# Nanobody swaps against a Sulfobacillus diguanylate phosphodiesterase

The target is diguanylate phosphodiesterase from Sulfobacillus, possibly a single domain: MGFCWAGVFEGGDCVFLVTSRLAFWQQPIVDLATGHVISVEWLARARGDDSAVRLWQAATQLGLIARYEYAILQHLVRVRRVQHDPRIWHINLHPQGVVRSIGHYPDVWGRFTRDLSPVVWELLEVDHWRSEDIAALTRVGGDLALDDWGDGPGTSTRLTQWPIRRLKLDWPLIQRAMHEVRAGAWVQAVQAYAAAQGIMVIAEGLETVDHVEVAKELGIRYGQGWACGVPALVR

The starting nanobody, numbered sequentially rather than by an antibody scheme: EVQLVESGGGVVQPGGSLRLSCVASRIIFKLKLVAWYRQTPGNQRDWLATITRKGSPFYADSVKGRFTVSRDNAKNTVYLQMNSLRPEDTALYYCRDVARNYWGQGTLVTVSS

This is the structural model for those sequences.
Amino acid sequence: MGFCWAGVFEGGDCVFLVTSRLAFWQQPIVDLATGHVISVEWLARARGDDSAVRLWQAATQLGLIARYEYAILQHLVRVRRVQHDPRIWHINLHPQGVVRSIGHYPDVWGRFTRDLSPVVWELLEVDHWRSEDIAALTRVGGDLALDDWGDGPGTSTRLTQWPIRRLKLDWPLIQRAMHEVRAGAWVQAVQAYAAAQGIMVIAEGLETVDHVEVAKELGIRYGQGWACGVPALVR
Amino acid sequence: EVQLVESGGGVVQPGGSLRLSCVASRIIFKLKLVAWYRQTPGNQRDWLATITRKGSPFYADSVKGRFTVSRDNAKNTVYLQMNSLRPEDTALYYCRDVARNYWGQGTLVTVSS
């Protein structure tokens, strides 16, 4: 707070990212059999009519991903201190965000992780992750979650090479598993591997009660989506 | 082992209707998430419809409005009601318990004059 984010040059704007210009939402992750909330995911969006997609696209275009993430993390630390929330928080990290600085500032990251614990870092699958950044993140603590689309080559490589504790399967893959033999076989194999390694599998994008029923009948125990609880605005 | 058994196939004229049934070969095996497929010679099996244990149906776009999947859990039976049949619906029809990957042998449906 008190550094050059508010500095604006006429010919080259320094975009000032202030948490008062962001809206924060929580989306529950539940046990599908009981409805019990086991953790929550934090979602950040620009206030007004901007979507989370537009905000992330703008941050990417302006080269401000790390600044955006740093502001979000600072805000969430303040929120956790005030609310005394004991639940596990899922927080999204971008591969070109603040993780690039962990090696240079491990004490700062150690403090973020402690102050946000119990925390799960969700590794966004939007670009390449460097192995050294994953190693550094693992040393500062928190569990890692992989948001796995399930349809690209190399996704199984990351699952086996990184210390993943939670794996998110998106509804399009689950829908394919419902009727495509090969997709079904893959989802069953991933669940078997996850069970053997103590990895929690979470179905995401479950928008209807029918989606929840399919996920449960495919053996997935945990889920997220509108049928499990809509995102709720949090100040 | 456990196999699924399809029945109700046969020869029908275009525009006609058939109801297929799917049961398990062992009476203690309770059907869960069940899907219907069809296969023509030389082609892969096409998914048609799926029904959850609670009766929630899902359909392929190609059969919406003509086919209805349903179940009677007291009889441990899943049905596929096929209406407005066309010659191109001629195929071998299979049911499958999706999570356990158990298949039936198939029942032949022929739509011809």

Every structure and binding effect here comes from computation, and none has been measured.

## CDR1 and CDR2 along the acidic helix

What does L to D at position 33 do to the binder? In CDR1, L33 rests against target E217 and L218, and its backbone hydrogen-bonds to E217. Predicted affinity is far lower, so the starting design remains the parent sequence. The mutant has no reliable bound structure, probably because it replaces a hydrophobic contact with a negative charge beside a glutamate.

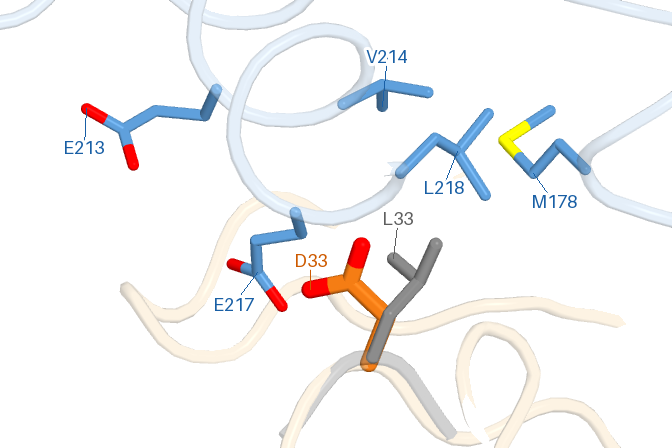
L to D at position 33 is overlaid on the parent's pose, with the old side chain gray, the new one orange, and target residues, including E217 and L218, blue. Dashes in these pictures mark polar contacts in a single prediction; some don't hold up in repeat predictions, and the text doesn't count them.

How does S to R at position 56 fare? In CDR2, S56 touches target D210 and hydrogen-bonds to it. The swap is predicted to weaken binding and is dropped. R56 lies against D210 and forms a salt bridge, but fitting a long, flexible side chain here may cost more than the charge pair returns.

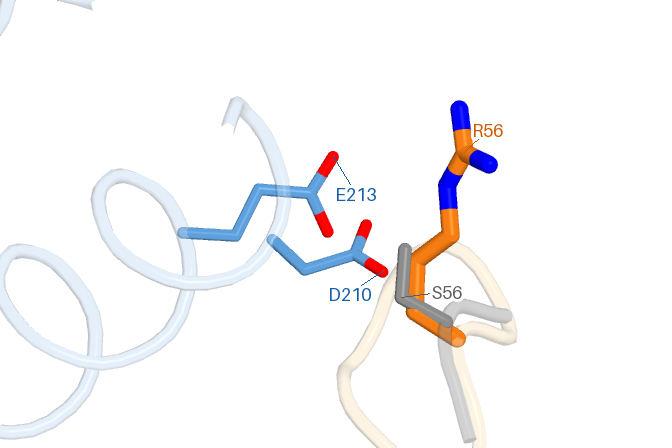
S to R at position 56 is shown with target D210 and E213.

What happens with L to I at position 33 plus R to M at position 96? Binder L33 contacts target E217 and L218, while R96 in CDR3 only grazes target M178, H179 and V181. The modelled interface deteriorates sharply, and neither swap is kept. No dependable pose emerges. Isoleucine branches closer to the backbone and may fit poorly, but losing the arginine could also be responsible.

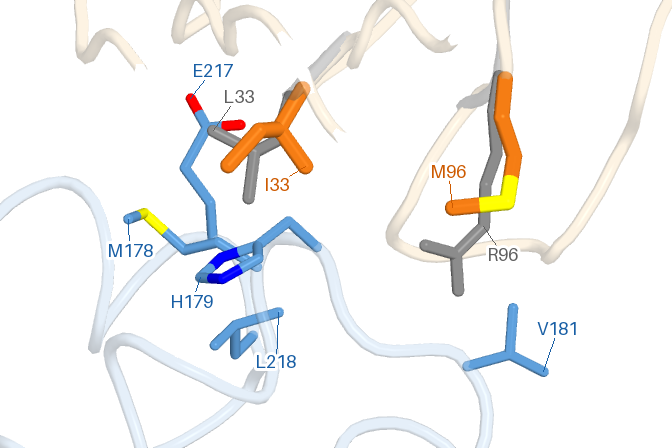
L to I at position 33 and R to M at position 96 appear with target M178, H179, V181, E217 and L218.

What follows from pairing T to A at position 52 with S to Q at position 56? Binder T52 leans on target E213, and S56 hydrogen-bonds to target D210. The predicted effect is strongly negative, leaving the parent sequence unchanged. The mutant cannot be placed with confidence. Alanine may give up packing while glutamine adds awkward bulk, though their shares cannot be separated.

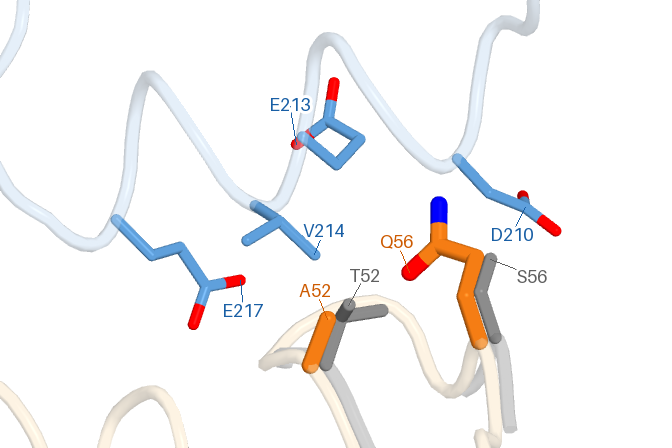
T to A at position 52 and S to Q at position 56 are drawn near target D210, E213, V214 and E217.

And T to N at position 52, alone? The binder's threonine sits against target E213. This swap is predicted to be very harmful and is discarded. With no trustworthy pose, the cause is uncertain. Both residues are polar, so threonine's compact, branched shape may be what suits this spot.

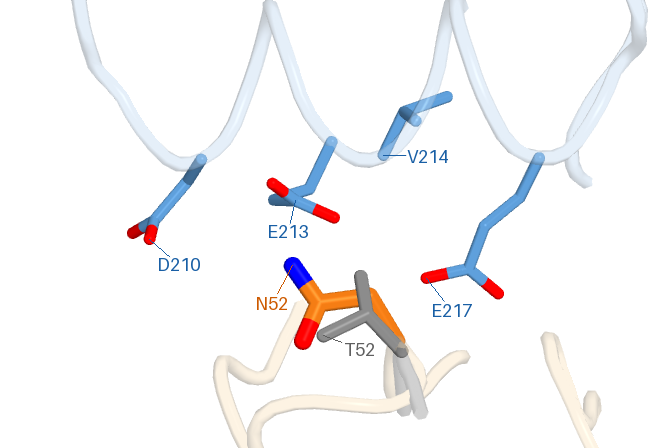
T to N at position 52 is shown beside target D210, E213, V214 and E217.

How does the binder respond to S to N at position 56? The serine touches target D210 and shares a hydrogen bond with it. Predicted affinity is lower, and serine stays. N56 makes both kinds of contact too, so the contacts alone do not explain the loss. As with arginine, extra size is a plausible cause.

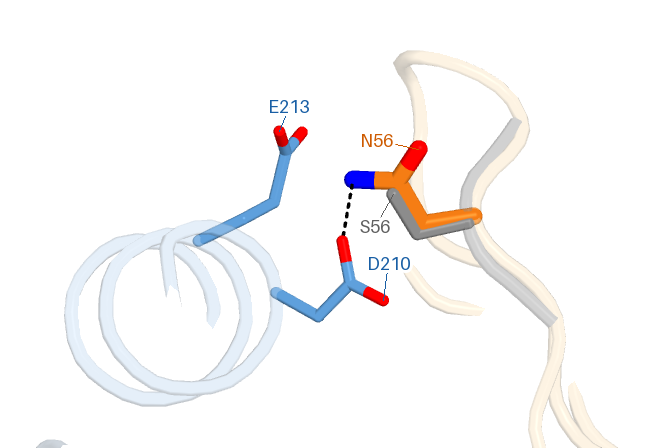
S to N at position 56 appears with target D210 and E213.

What comes of L to Q at position 33 together with A to K at position 99? Binder L33 lies against target E217 and L218, and A99 in CDR3 brushes target Q188 and E217. The pair is predicted to weaken binding greatly and is set aside. No convincing complex is obtained. Glutamine may be too polar to stand in for leucine, or lysine may crowd the interface.

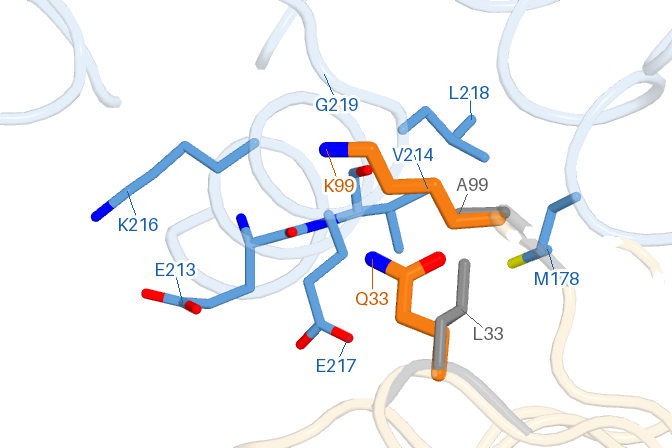
L to Q at position 33 and A to K at position 99 are overlaid on the parent's pose, near target residues including K216, E217 and L218.

What about S to G at position 56? Here again, the old serine hydrogen-bonds to target D210. The modelled interface improves, and this mutant becomes the parent sequence. G56 hardly reaches D210, but binder F58 gains a contact with target H211. Removing the side chain may let the loop settle more snugly, which would fit the poorer predictions for the larger arginine and asparagine.

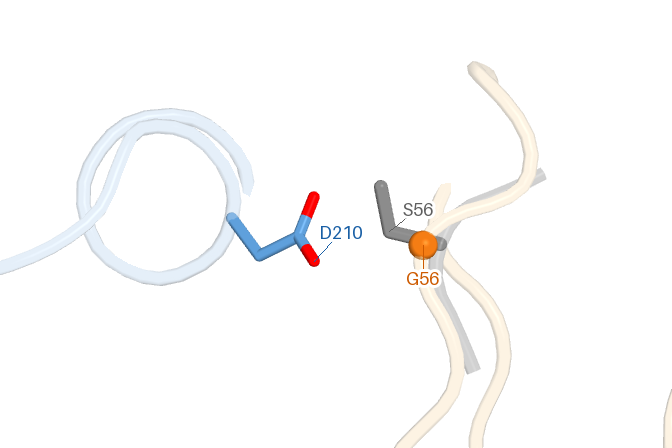
S to G at position 56 is drawn with target D210.

## The CDR3 periphery

Does R to K at position 100 make a difference? Binder R100 has no consistent contact with the target. Predicted affinity is essentially unchanged, and the parent sequence keeps its arginine. K100 makes no lasting contact either, so the target probably senses little of this exchange of positive side chains.

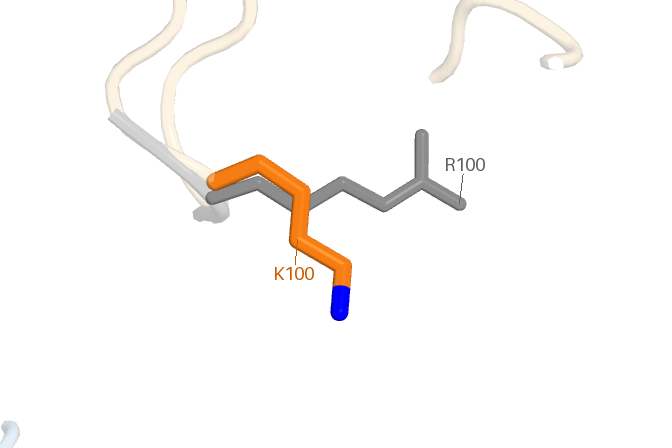
R to K at position 100 is shown with no target residue near enough to draw.

## The patch around target M178 and V214

What is the effect of F to R at position 58? In CDR2, F58 nestles among target W171, M178, D210, H211 and V214. The modelled interface deteriorates severely, so phenylalanine is retained. The mutant finds no well-defined pose. Although D210 offers an opposite charge, much of this patch is nonpolar and probably suits an aromatic ring better than a charged group that prefers water.

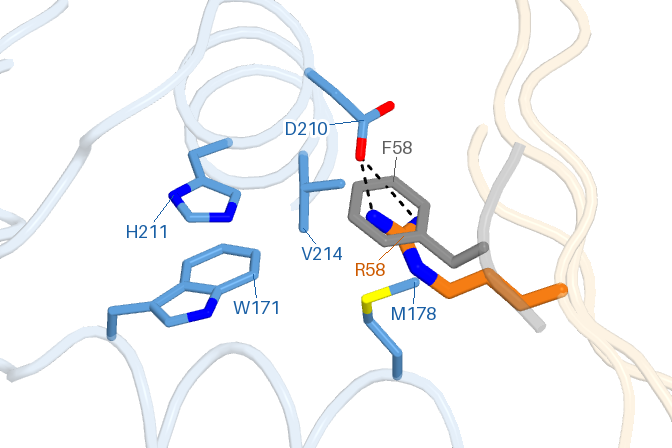
F to R at position 58 appears among target W171, M178, D210, H211 and V214.

## The loops around target E217

Where does K to R at position 32 lead? In CDR1, K32 makes only glancing contact with target E217. The swap is predicted to be harmless but brings no clear gain, and it is not carried forward. R32 also just skims E217, suggesting that neither side chain is placed to pair firmly with it.

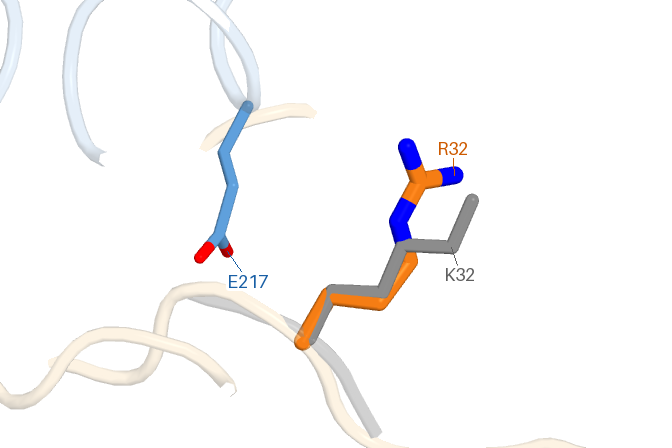
K to R at position 32 is shown near target E217.

How do L to F at position 33 and T to S at position 50 fare together? Binder L33 meets target E217 and L218, while T50 rests on target M178. Predicted affinity is much lower, and both swaps are dropped. The binding pose becomes uncertain. Phenylalanine may be too bulky, and serine lacks a methyl group that could pack against methionine, so either or both could be at fault.

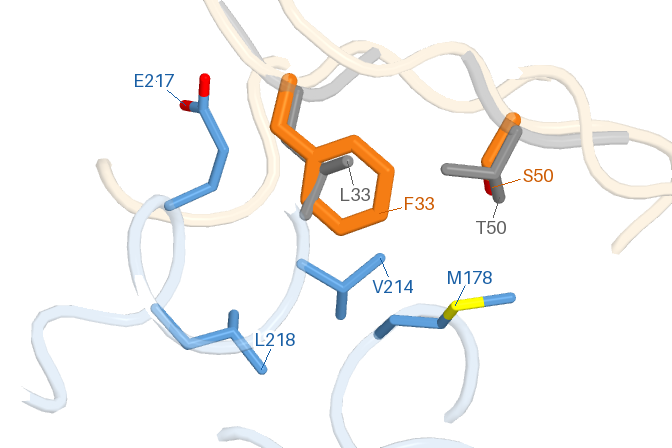
L to F at position 33 and T to S at position 50 are drawn with target M178, V214, E217 and L218.

What results from I to D at position 28 combined with R to H at position 53? Binder I28 has no stable target contact, and R53 hydrogen-bonds to target E217 through its backbone. The predicted effect is positive, and both swaps join G56 in the parent sequence. D28 also lacks a stable contact, and H53 keeps the same backbone bond. The contacts therefore leave the gain unexplained, and neither swap can be credited alone.

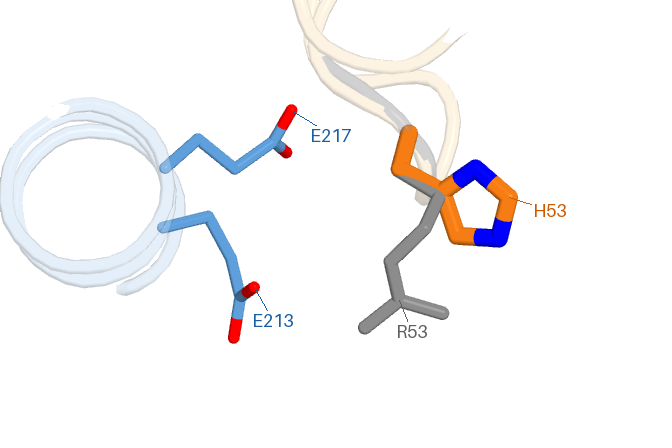
R to H at position 53 appears with target E213 and E217.

What does H to T at position 53 change? Binder H53 holds target E217 through a backbone hydrogen bond. The swap is predicted to strengthen binding and is kept. T53 preserves that bond and adds a side-chain hydrogen bond to E217. Its short side chain probably puts a hydroxyl within easy reach of the carboxylate, making a link that neither arginine nor histidine shows.

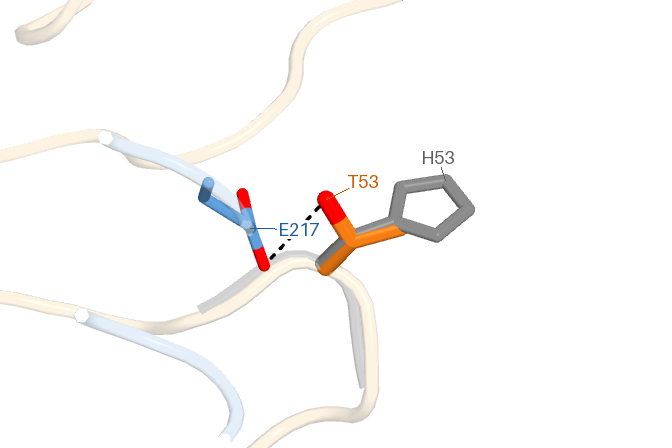
H to T at position 53 is shown with target E217.

## The whole interface

The best design carries I to D at position 28, R to T at position 53 and S to G at position 56. Its predicted affinity is far higher than the starting design's, and its interface is modelled with confidence.

Its sequence is: EVQLVESGGGVVQPGGSLRLSCVASRIDFKLKLVAWYRQTPGNQRDWLATITTKGGPFYADSVKGRFTVSRDNAKNTVYLQMNSLRPEDTALYYCRDVARNYWGQGTLVTVSS

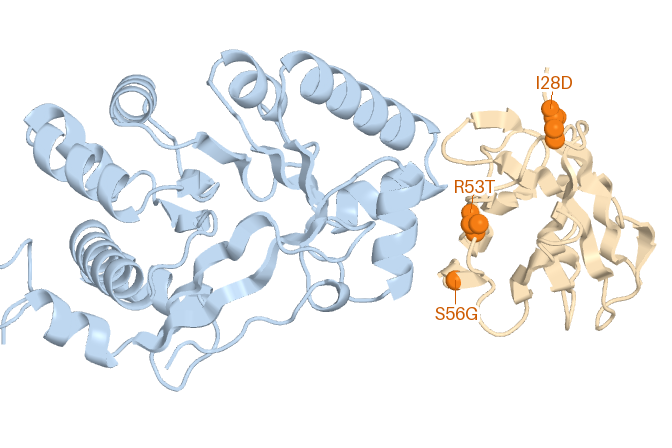
The whole complex shows the target in pale blue and the binder in pale orange, with side chains that differ from the start as orange spheres.

The predictions favor a binder with leucine at position 33 against target E217 and L218, and phenylalanine at position 58 on the patch around target M178 and V214. Elsewhere in CDR2 they favor compact residues: threonine at 52 against target E213, threonine at 53 to hydrogen-bond with target E217, and glycine at 56 beside target D210.

Other modelled contacts support this core, though none is tested alone. Binder K54 forms a salt bridge with target E213, Y37 and W47 meet target H179, and T50 and V98 cover target M178. Binder R96 and W103 rest on target V181, and the A99 backbone hydrogen-bonds to target Q188. Positions 32 and 100 accept either lysine or arginine.

The predictions argue against asparagine at 52, larger side chains at 56 and replacing L33, although only aspartate is tested alone there. They also discourage adding positive charge simply because the target helix is acidic: arginine is predicted to be harmful at both 56 and 58, where fit appears to matter more than charge.